# Nanobody changes at the surface of a Pseudomonas integrase family protein

The binder covers a mostly helical surface of an integrase family protein from Pseudomonas, where charged and polar side chains surround a small nonpolar patch. All structures and binding effects described here are computed, and none is measured.

Target: MALSDTTVRQVRITGNDYTVGDTDGLALNVTARGGKNWRFRYYWAGVQKRMSLGSYRQISLKEARARRDEARALVAQGINPYEHHKQQRGWNITRLQTSMWSHFPNFP

Starting nanobody: DVQLQASGGGSVQAGGSLRLSCVASQNLDSIILMGWYRQVPGSQRERVALIGKRYKHYAGSVEGRFTISRDNAKNSIYLQMNNLKPEDSAVYYCRAYKGGDYWGQGTQVTVSS

Modelled complex:
């Protein structure tokens, strides 16, 4: 189910952590105190992984989707988005599980 | 949809340098990833380098010698290839990923010992 800007702006502070999903592994994590953080879920070597794409205060829905699309494209190429971040340090993805074997085939 | 034109190939002695260019027909901000691949006869294309808006990735065999870059004003990406070796000889292809794959024409790189 796809998020909208209205939905993201109107999320409620409930006193509990909860998640509102977008498409293709993107979700908004809403903390008990109303913090809003973007997360991306993907599979790597048969294991589900999660990574932070940044806070809503800094990162709009549109930008979160762009970061999701880039991370998804890296996964499709056999590149772990977390390890790629280490090379370039272009954005903060520090909440992801640490390294896994990168045993994906290369292809054009 | 996305048209790519690669250039800058040629012949060079081992230890030399070349700079490949690839011009896209669309604004680079509309393209998720771009990159360079290479192919020798009888082999599959191999990834050399990728570049996104925020990220670069290199094959281990070229890391430290090759640098990928982009220039949004010119809708172009570049591959600066330094300290070239005979095993770098190949046809180099530019690739764009925008929901699908788009490939440029190859440009030949030949490195003599």
């Amino acid at each position: 189910m796809a998020l909208s800007d209205t939905t993201v702006r109107q999320v409620r502070i409930t006193g509990n952590d909860y998640t509102v999903g977008d498409t293709d592994g993107l979700a908004l994590n809403v903390t008990a105190r109303g913090g809003k953080n973007w997360r991306f879920r993907y599979y790597w070597a048969g294991v589900q992984k999660r990574m932070s794409l940044g806070s809503y205060r800094q990162i709009s829905l549109k930008e979160a989707r762009a970061r999701r699309d880039e991370a998804r494209a890296l996964v499709a190429q056999g590149i772990n988005p977390y390890e790629h971040h280490k090379q370039q340090r272009g954005w903060n993805i520090t909440r992801l599980q640490t390294s896994m074997w990168s045993h994906f085939p290369n292809f054009p | 949809d996305v048209q790519l034109q690669a250039s800058g190939g040629g012949s060079v002695q081992a230890g030399g340098s070349l700079r490949l260019s690839c011009v896209a027909s669309q604004n680079l901000d509309s393209i998720i990833l771009m990159g360079w691949y290479r192919q020798v006869p009888g082999s599959q294309r191999e990834r050399v380098a990728l570049i996104g808006k925020r990220y670069k990735h290199y094959a281990g065999s070229v890391e430290g010698r090759f640098t990928i870059s982009r220039d949004n004003a010119k809708n172009s990406i570049y591959l600066q290839m330094n300290n070239l070796k005979p095993e770098d000889s190949a046809v180099y292809y530019c690739r764009a990923y925008k929901g699908g794959d788009y490939w440029g024409q190859g440009t030949q790189v030949t490195v003599s010992s």

Numbering runs sequentially along each chain rather than by an antibody scheme. Each round modifies the working design, the best so far, and is compared with it.

## L to I at position 33 and G to R at position 52

The binder's L33, in CDR1, rests on target A73, and G52, in CDR2, grazes target E70. The pair of changes is predicted to destabilize the complex and is dropped. No reliable pose emerges. Arginine may not fit where glycine sits, but either change could be responsible.

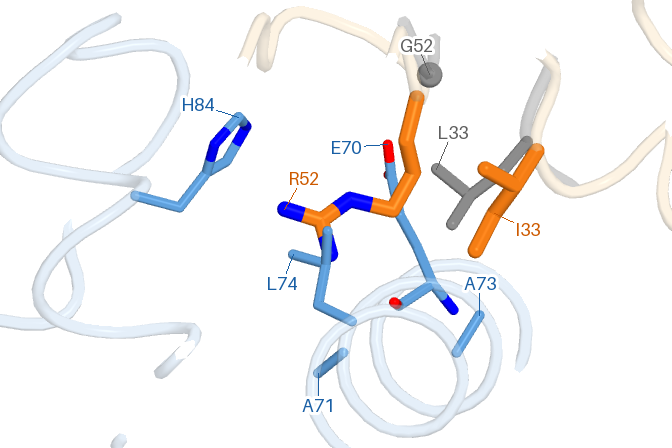
Changes at positions 33 and 52 near target E70, A73 and L74, with the variant overlaid on the earlier pose, old side chains gray, new ones orange and target residues blue. These views use one predicted model apiece and draw its polar contacts as dashes; the text follows the consensus of the predictions, so the two can differ.

## Y to P at position 58

Y58, in CDR2, has no lasting target contact. Introducing proline leaves predicted affinity about the same, and tyrosine stays. The pose shifts, but proline makes no stable contact either.

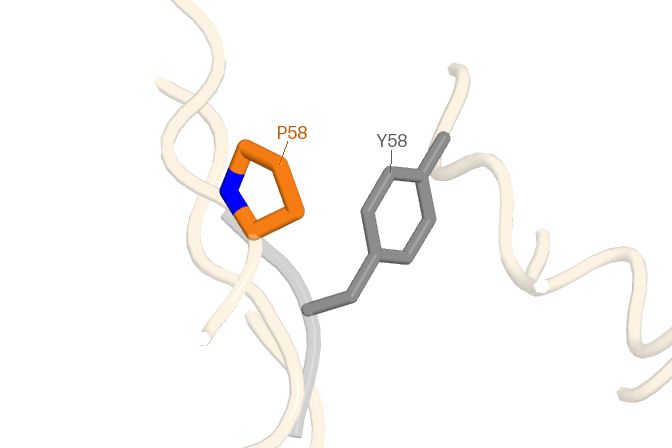
Y to P at position 58, with no target residue close enough to draw.

## Y to F at position 97

Y97, in CDR3, lies against target A73. The phenylalanine variant's modelled binding is on par with the working design's, and it is not kept. In a shifted pose, F97 meets target Q77, binder L50 reaches target I79, and binder K56 loses its backbone hydrogen bond to target Q88. The hydroxyl seems dispensable.

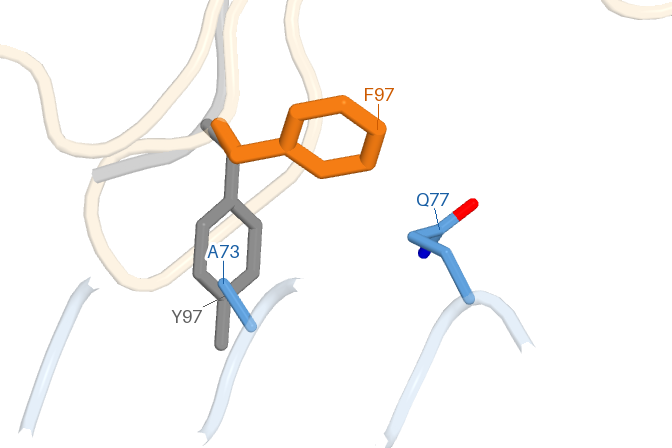
Y to F at position 97, beside target A73 and Q77.

## Y to I at positions 55 and 97

Y55, in CDR2, touches target E70, H84 and W91, while Y97 touches A73. Together the changes appear to improve predicted binding, and both enter the working design. I55 trades W91 for L74 on the target, and I97 settles against Q77. Smaller side chains may fit better, though neither change can be credited alone.

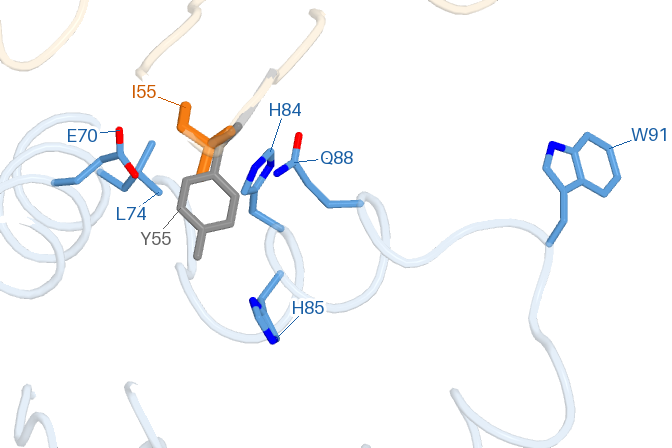
Y to I at position 55, among target E70, L74, H84 and W91.

## L to Q at position 33 and L to Y at position 50

L33 now covers target A73 and L74, and L50, in CDR2, leans on target Q77. Were the binder to adopt both changes, a large loss of binding would be expected, so both leucines stay. The model finds no dependable pose. Polarity at 33 or bulk at 50 could be the cause.

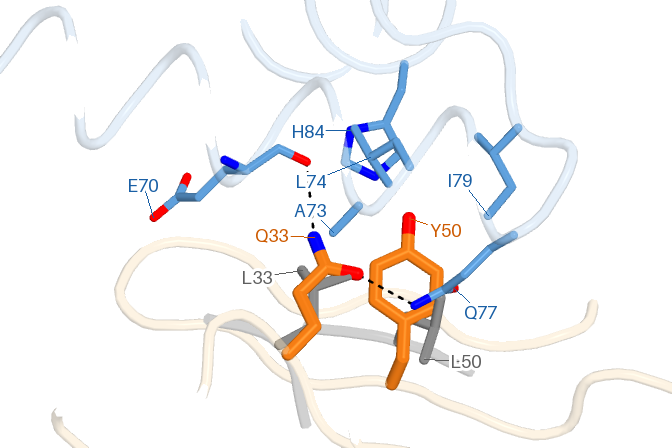
Changes at positions 33 and 50, near target A73, L74 and Q77.

## I to S at position 55

I55 sits against target E70, L74 and H84. The computed outcome of serine is a more stable complex, and the change is carried forward. S55 keeps H84 and hydrogen bonds to E70 through both backbone and side chain. A hydroxyl probably suits that carboxylate better than a hydrocarbon does.

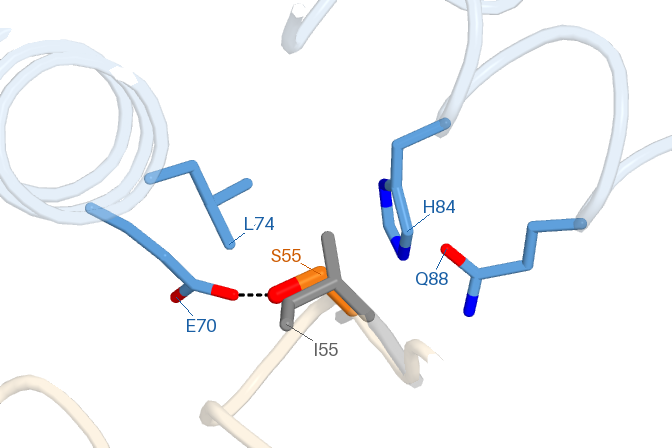
I to S at position 55, near target E70, L74 and H84.

## R to Y at position 54

R54, in CDR2, forms salt bridges with target E63 and E70 and backbone hydrogen bonds with E70 and Q88, but presses against the like-charged target R67. Introducing tyrosine increases predicted affinity, and Y54 joins the working design. Its ring lies on A66, R67 and E70, and the backbone bond to E70 survives. Added packing and relief from repulsion plausibly outweigh the lost salt bridges.

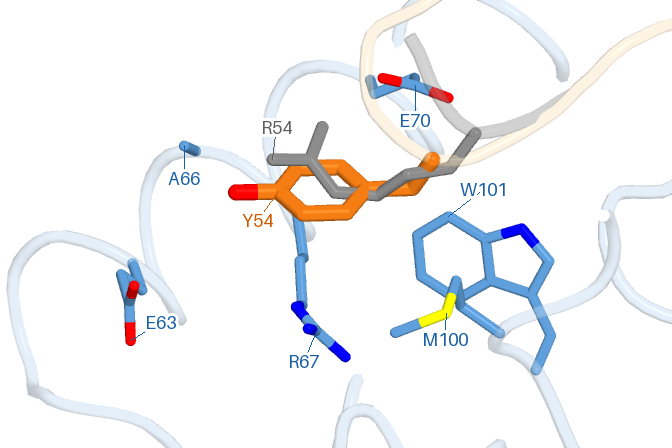
R to Y at position 54, beside target E63, A66, R67 and E70.

## S to R at position 55

S55 hydrogen bonds to target E70 and touches H84. The arginine variant is predicted to bind about as well, so serine remains. R55 keeps the backbone bond to E70, contacts L74 and H84, and hydrogen bonds to H85 and the P81 backbone. These gains may offset the lost side-chain bond to E70.

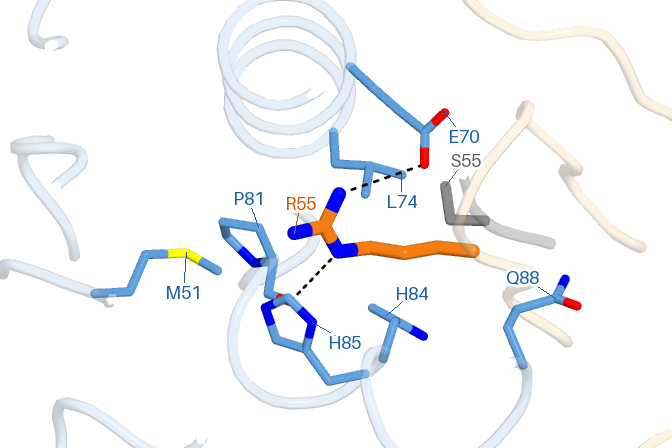
S to R at position 55, among target E70, L74, P81, H84 and H85.

## L to F at position 33

L33 nestles against target E70, A73 and L74. Phenylalanine appears to impair modelled binding severely and is rejected. F33 touches the same residues, but binder L50 loses target Q77. The ring may prop the surfaces apart, although the contacts alone hardly explain so large an effect.

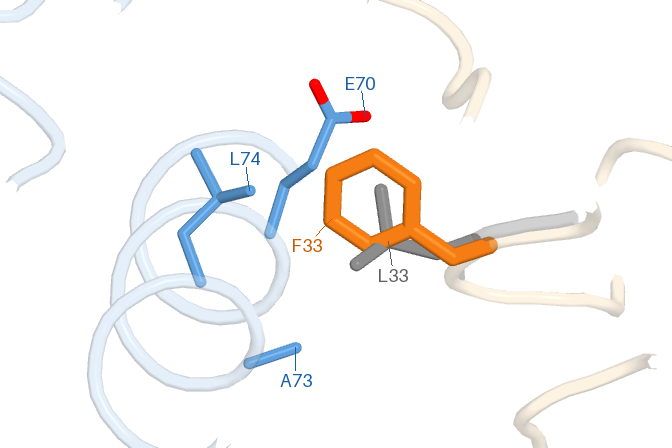
L to F at position 33, against target E70, A73 and L74.

## Y to K at position 54

Y54 spans target A66, R67 and E70. Were the binder to take lysine, the predicted result would be weaker binding, so tyrosine stays. K54 retains the backbone bond to E70 but loses the ring's packing, and binder L33 slips off E70. Like arginine, lysine puts a positive charge near R67, which probably carries a cost.

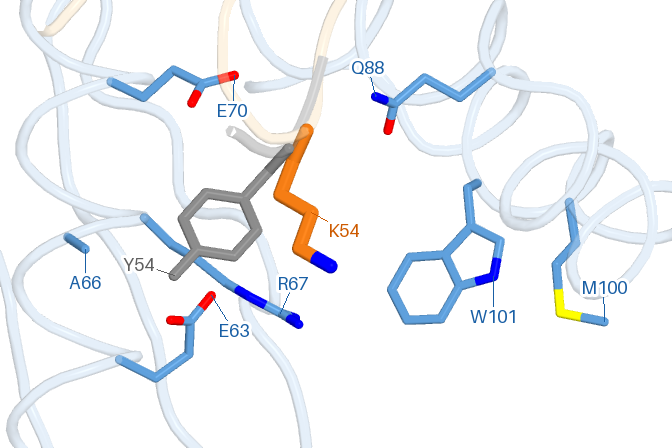
Y to K at position 54, near target A66, R67 and E70.

## I to S at position 32 and I to Y at position 97

I32, in CDR1, contacts target E70, and I97 contacts target Q77. In the model, the pair destabilizes the complex and is discarded. S32 meets target D69, and Y97 meets A73 and A76. Binder Y37 gains a hydrogen bond to Q77, while L33 loses E70. Thinner packing around E70 may be the reason, but the two changes cannot be separated.

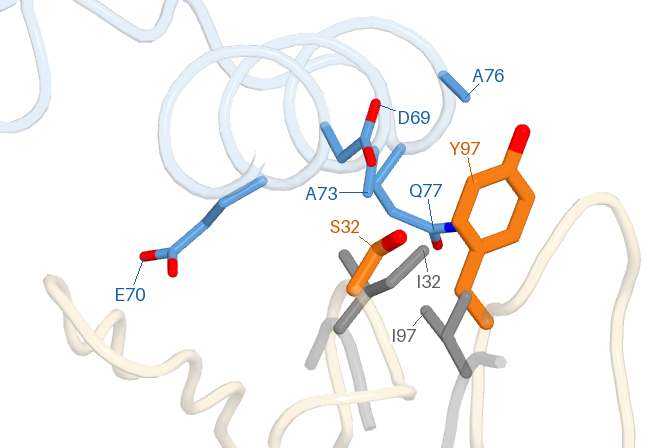
Changes at positions 32 and 97, near target D69, E70, A73, A76 and Q77.

## K to I at position 56

K56, in CDR2, hydrogen bonds to target H84 through its backbone. Introducing isoleucine leaves computed affinity essentially unchanged, and lysine is retained. The bond persists, likely because it needs no particular side chain, and binder Y37 gains a hydrogen bond to target Q77.

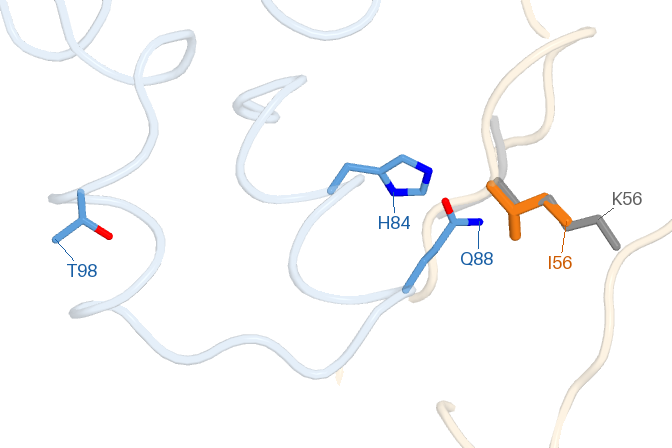
K to I at position 56, near target H84 and Q88.

## R to K at position 95

The binder's R95, in CDR3, hydrogen bonds to target Q77. The lysine variant's predicted binding matches the working design's, and arginine stays. K95 makes the same bond, and binder Y37 adds one to Q77. Either long donor seems adequate.

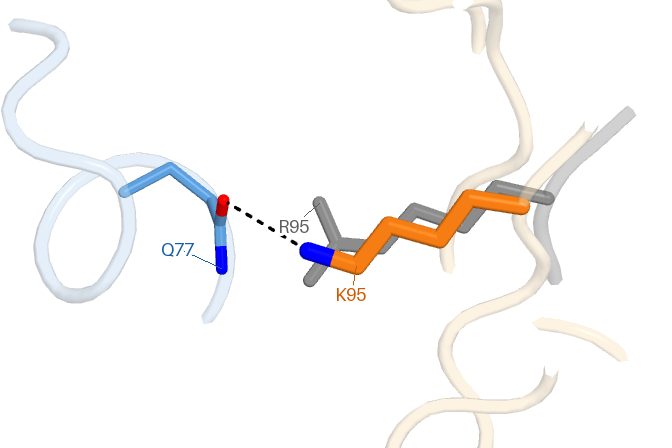
R to K at position 95, beside target Q77.

## G to Q at position 52

G52 only brushes target E70. Glutamine appears to impair predicted binding sharply and is not adopted. Q52 contacts E70 and L74 and hydrogen bonds to the E70 backbone. However, binder L33 loses both residues, and Y54 loses target A66. The new side chain probably takes space that its neighbors need.

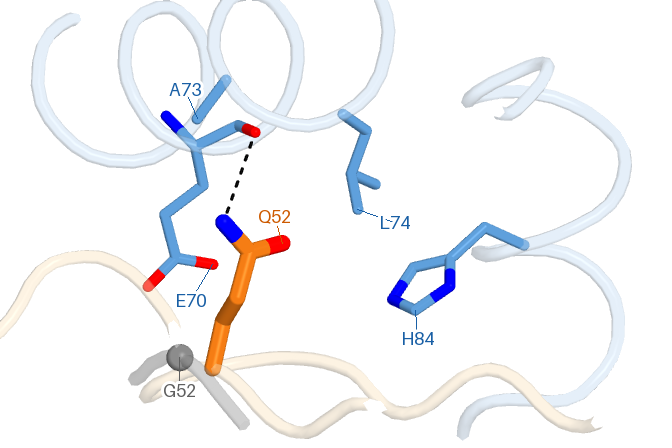
G to Q at position 52, among target E70, A73, L74 and H84.

## L to V at position 33 and S to L at position 55

L33 covers target E70, A73 and L74, while S55 bonds to E70 and touches H84. Taking on both changes would bring a large predicted loss of binding, so neither is kept. The pose moves, and V33 misses L74. L55 contacts E70, L74 and H84 but bonds to E70 only through its backbone. At target Q77, binder L50 loses contact and Y37 gains a hydrogen bond. The shorter side chain at 33 and the missing hydroxyl at 55 may both contribute.

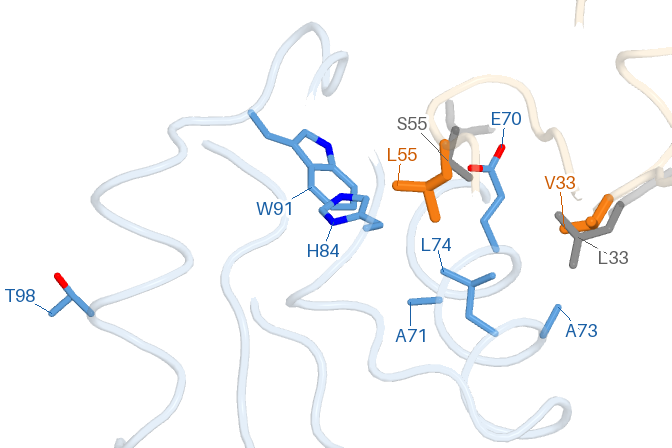
Changes at positions 33 and 55, near target E70, A73, L74 and H84.

## Y to E at position 58

Y58 still has no consistent target partner. Glutamate leaves the modelled complex about as stable and is not carried forward. E58 also finds no partner, suggesting that this position contributes little.

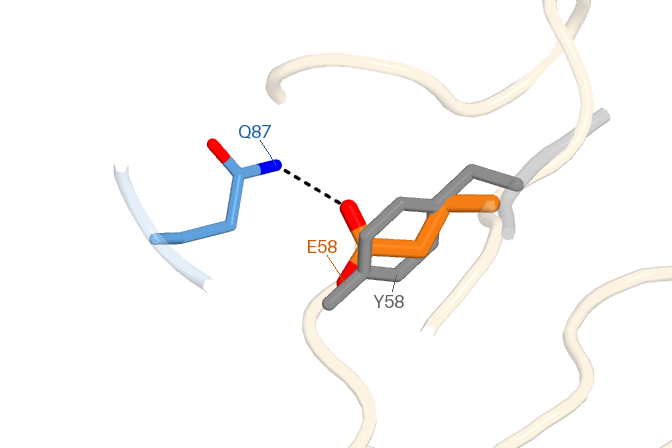
Y to E at position 58 near target Q87, with the old binder overlaid on the new pose.

## G to D at position 52 and Y to K at position 58

G52 lies just within reach of target E70, and Y58 holds no steady contact. Introducing both changes greatly decreases predicted affinity, and the working design stands. No trustworthy pose results. Aspartate could crowd and repel E70. It is the likelier cause, given the earlier tolerance at 58, but this round does not isolate it.

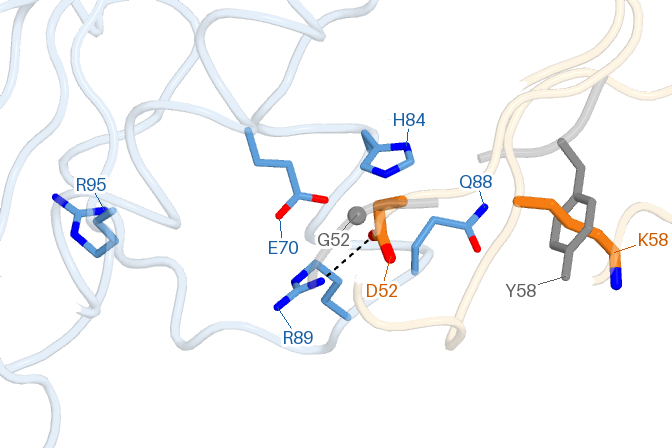
Changes at positions 52 and 58, near target E70, H84 and Q88.

## The final design

The best design overall carries R to Y at position 54, Y to S at position 55 and Y to I at position 97. It is predicted to bind far better than the starting nanobody, with a confidently modelled interface.

Final nanobody: DVQLQASGGGSVQAGGSLRLSCVASQNLDSIILMGWYRQVPGSQRERVALIGKYSKHYAGSVEGRFTISRDNAKNSIYLQMNNLKPEDSAVYYCRAIKGGDYWGQGTQVTVSS

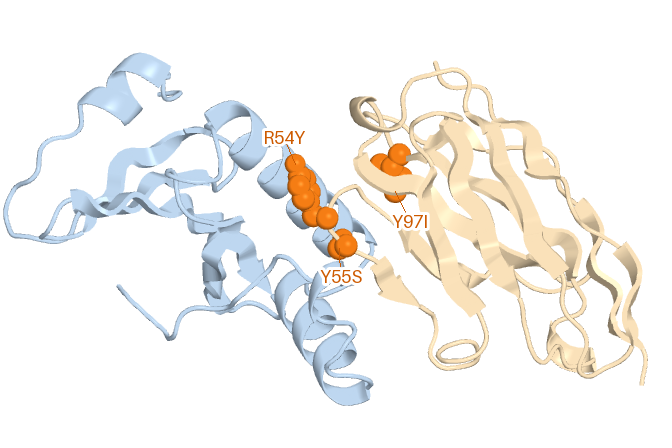
The final complex, with the target pale blue, the binder pale orange and side chains that differ from the start as orange spheres.

## What the target wants from a binder

The predictions favor an interface centered on target E70, which takes hydrogen bonds from the binder's backbone at positions 53 to 55. They favor a neutral aromatic residue at 54, over target A66 and R67, and a hydrogen-bonding side chain at 55, where serine and arginine fare alike. Leucine at 33 covers target A73 and L74, with I32 beside it on E70, and glycine at 52 appears to leave room for this packing.

Target Q77 is held by binder L50, I97 and the framework residue R47, along with a long donor, arginine or lysine, at 95. Binder H57 rests on target I79 and H84, and the binder's framework E63 hydrogen bonds to target Q87. Positions 56 and 58 tolerate the single changes tried.

The predictions argue against a positive charge at 54, a bulky ring at 33 and an added side chain at 52. Every variant that replaces L33 or G52 is predicted to bind worse, although only phenylalanine at 33 and glutamine at 52 are tested alone.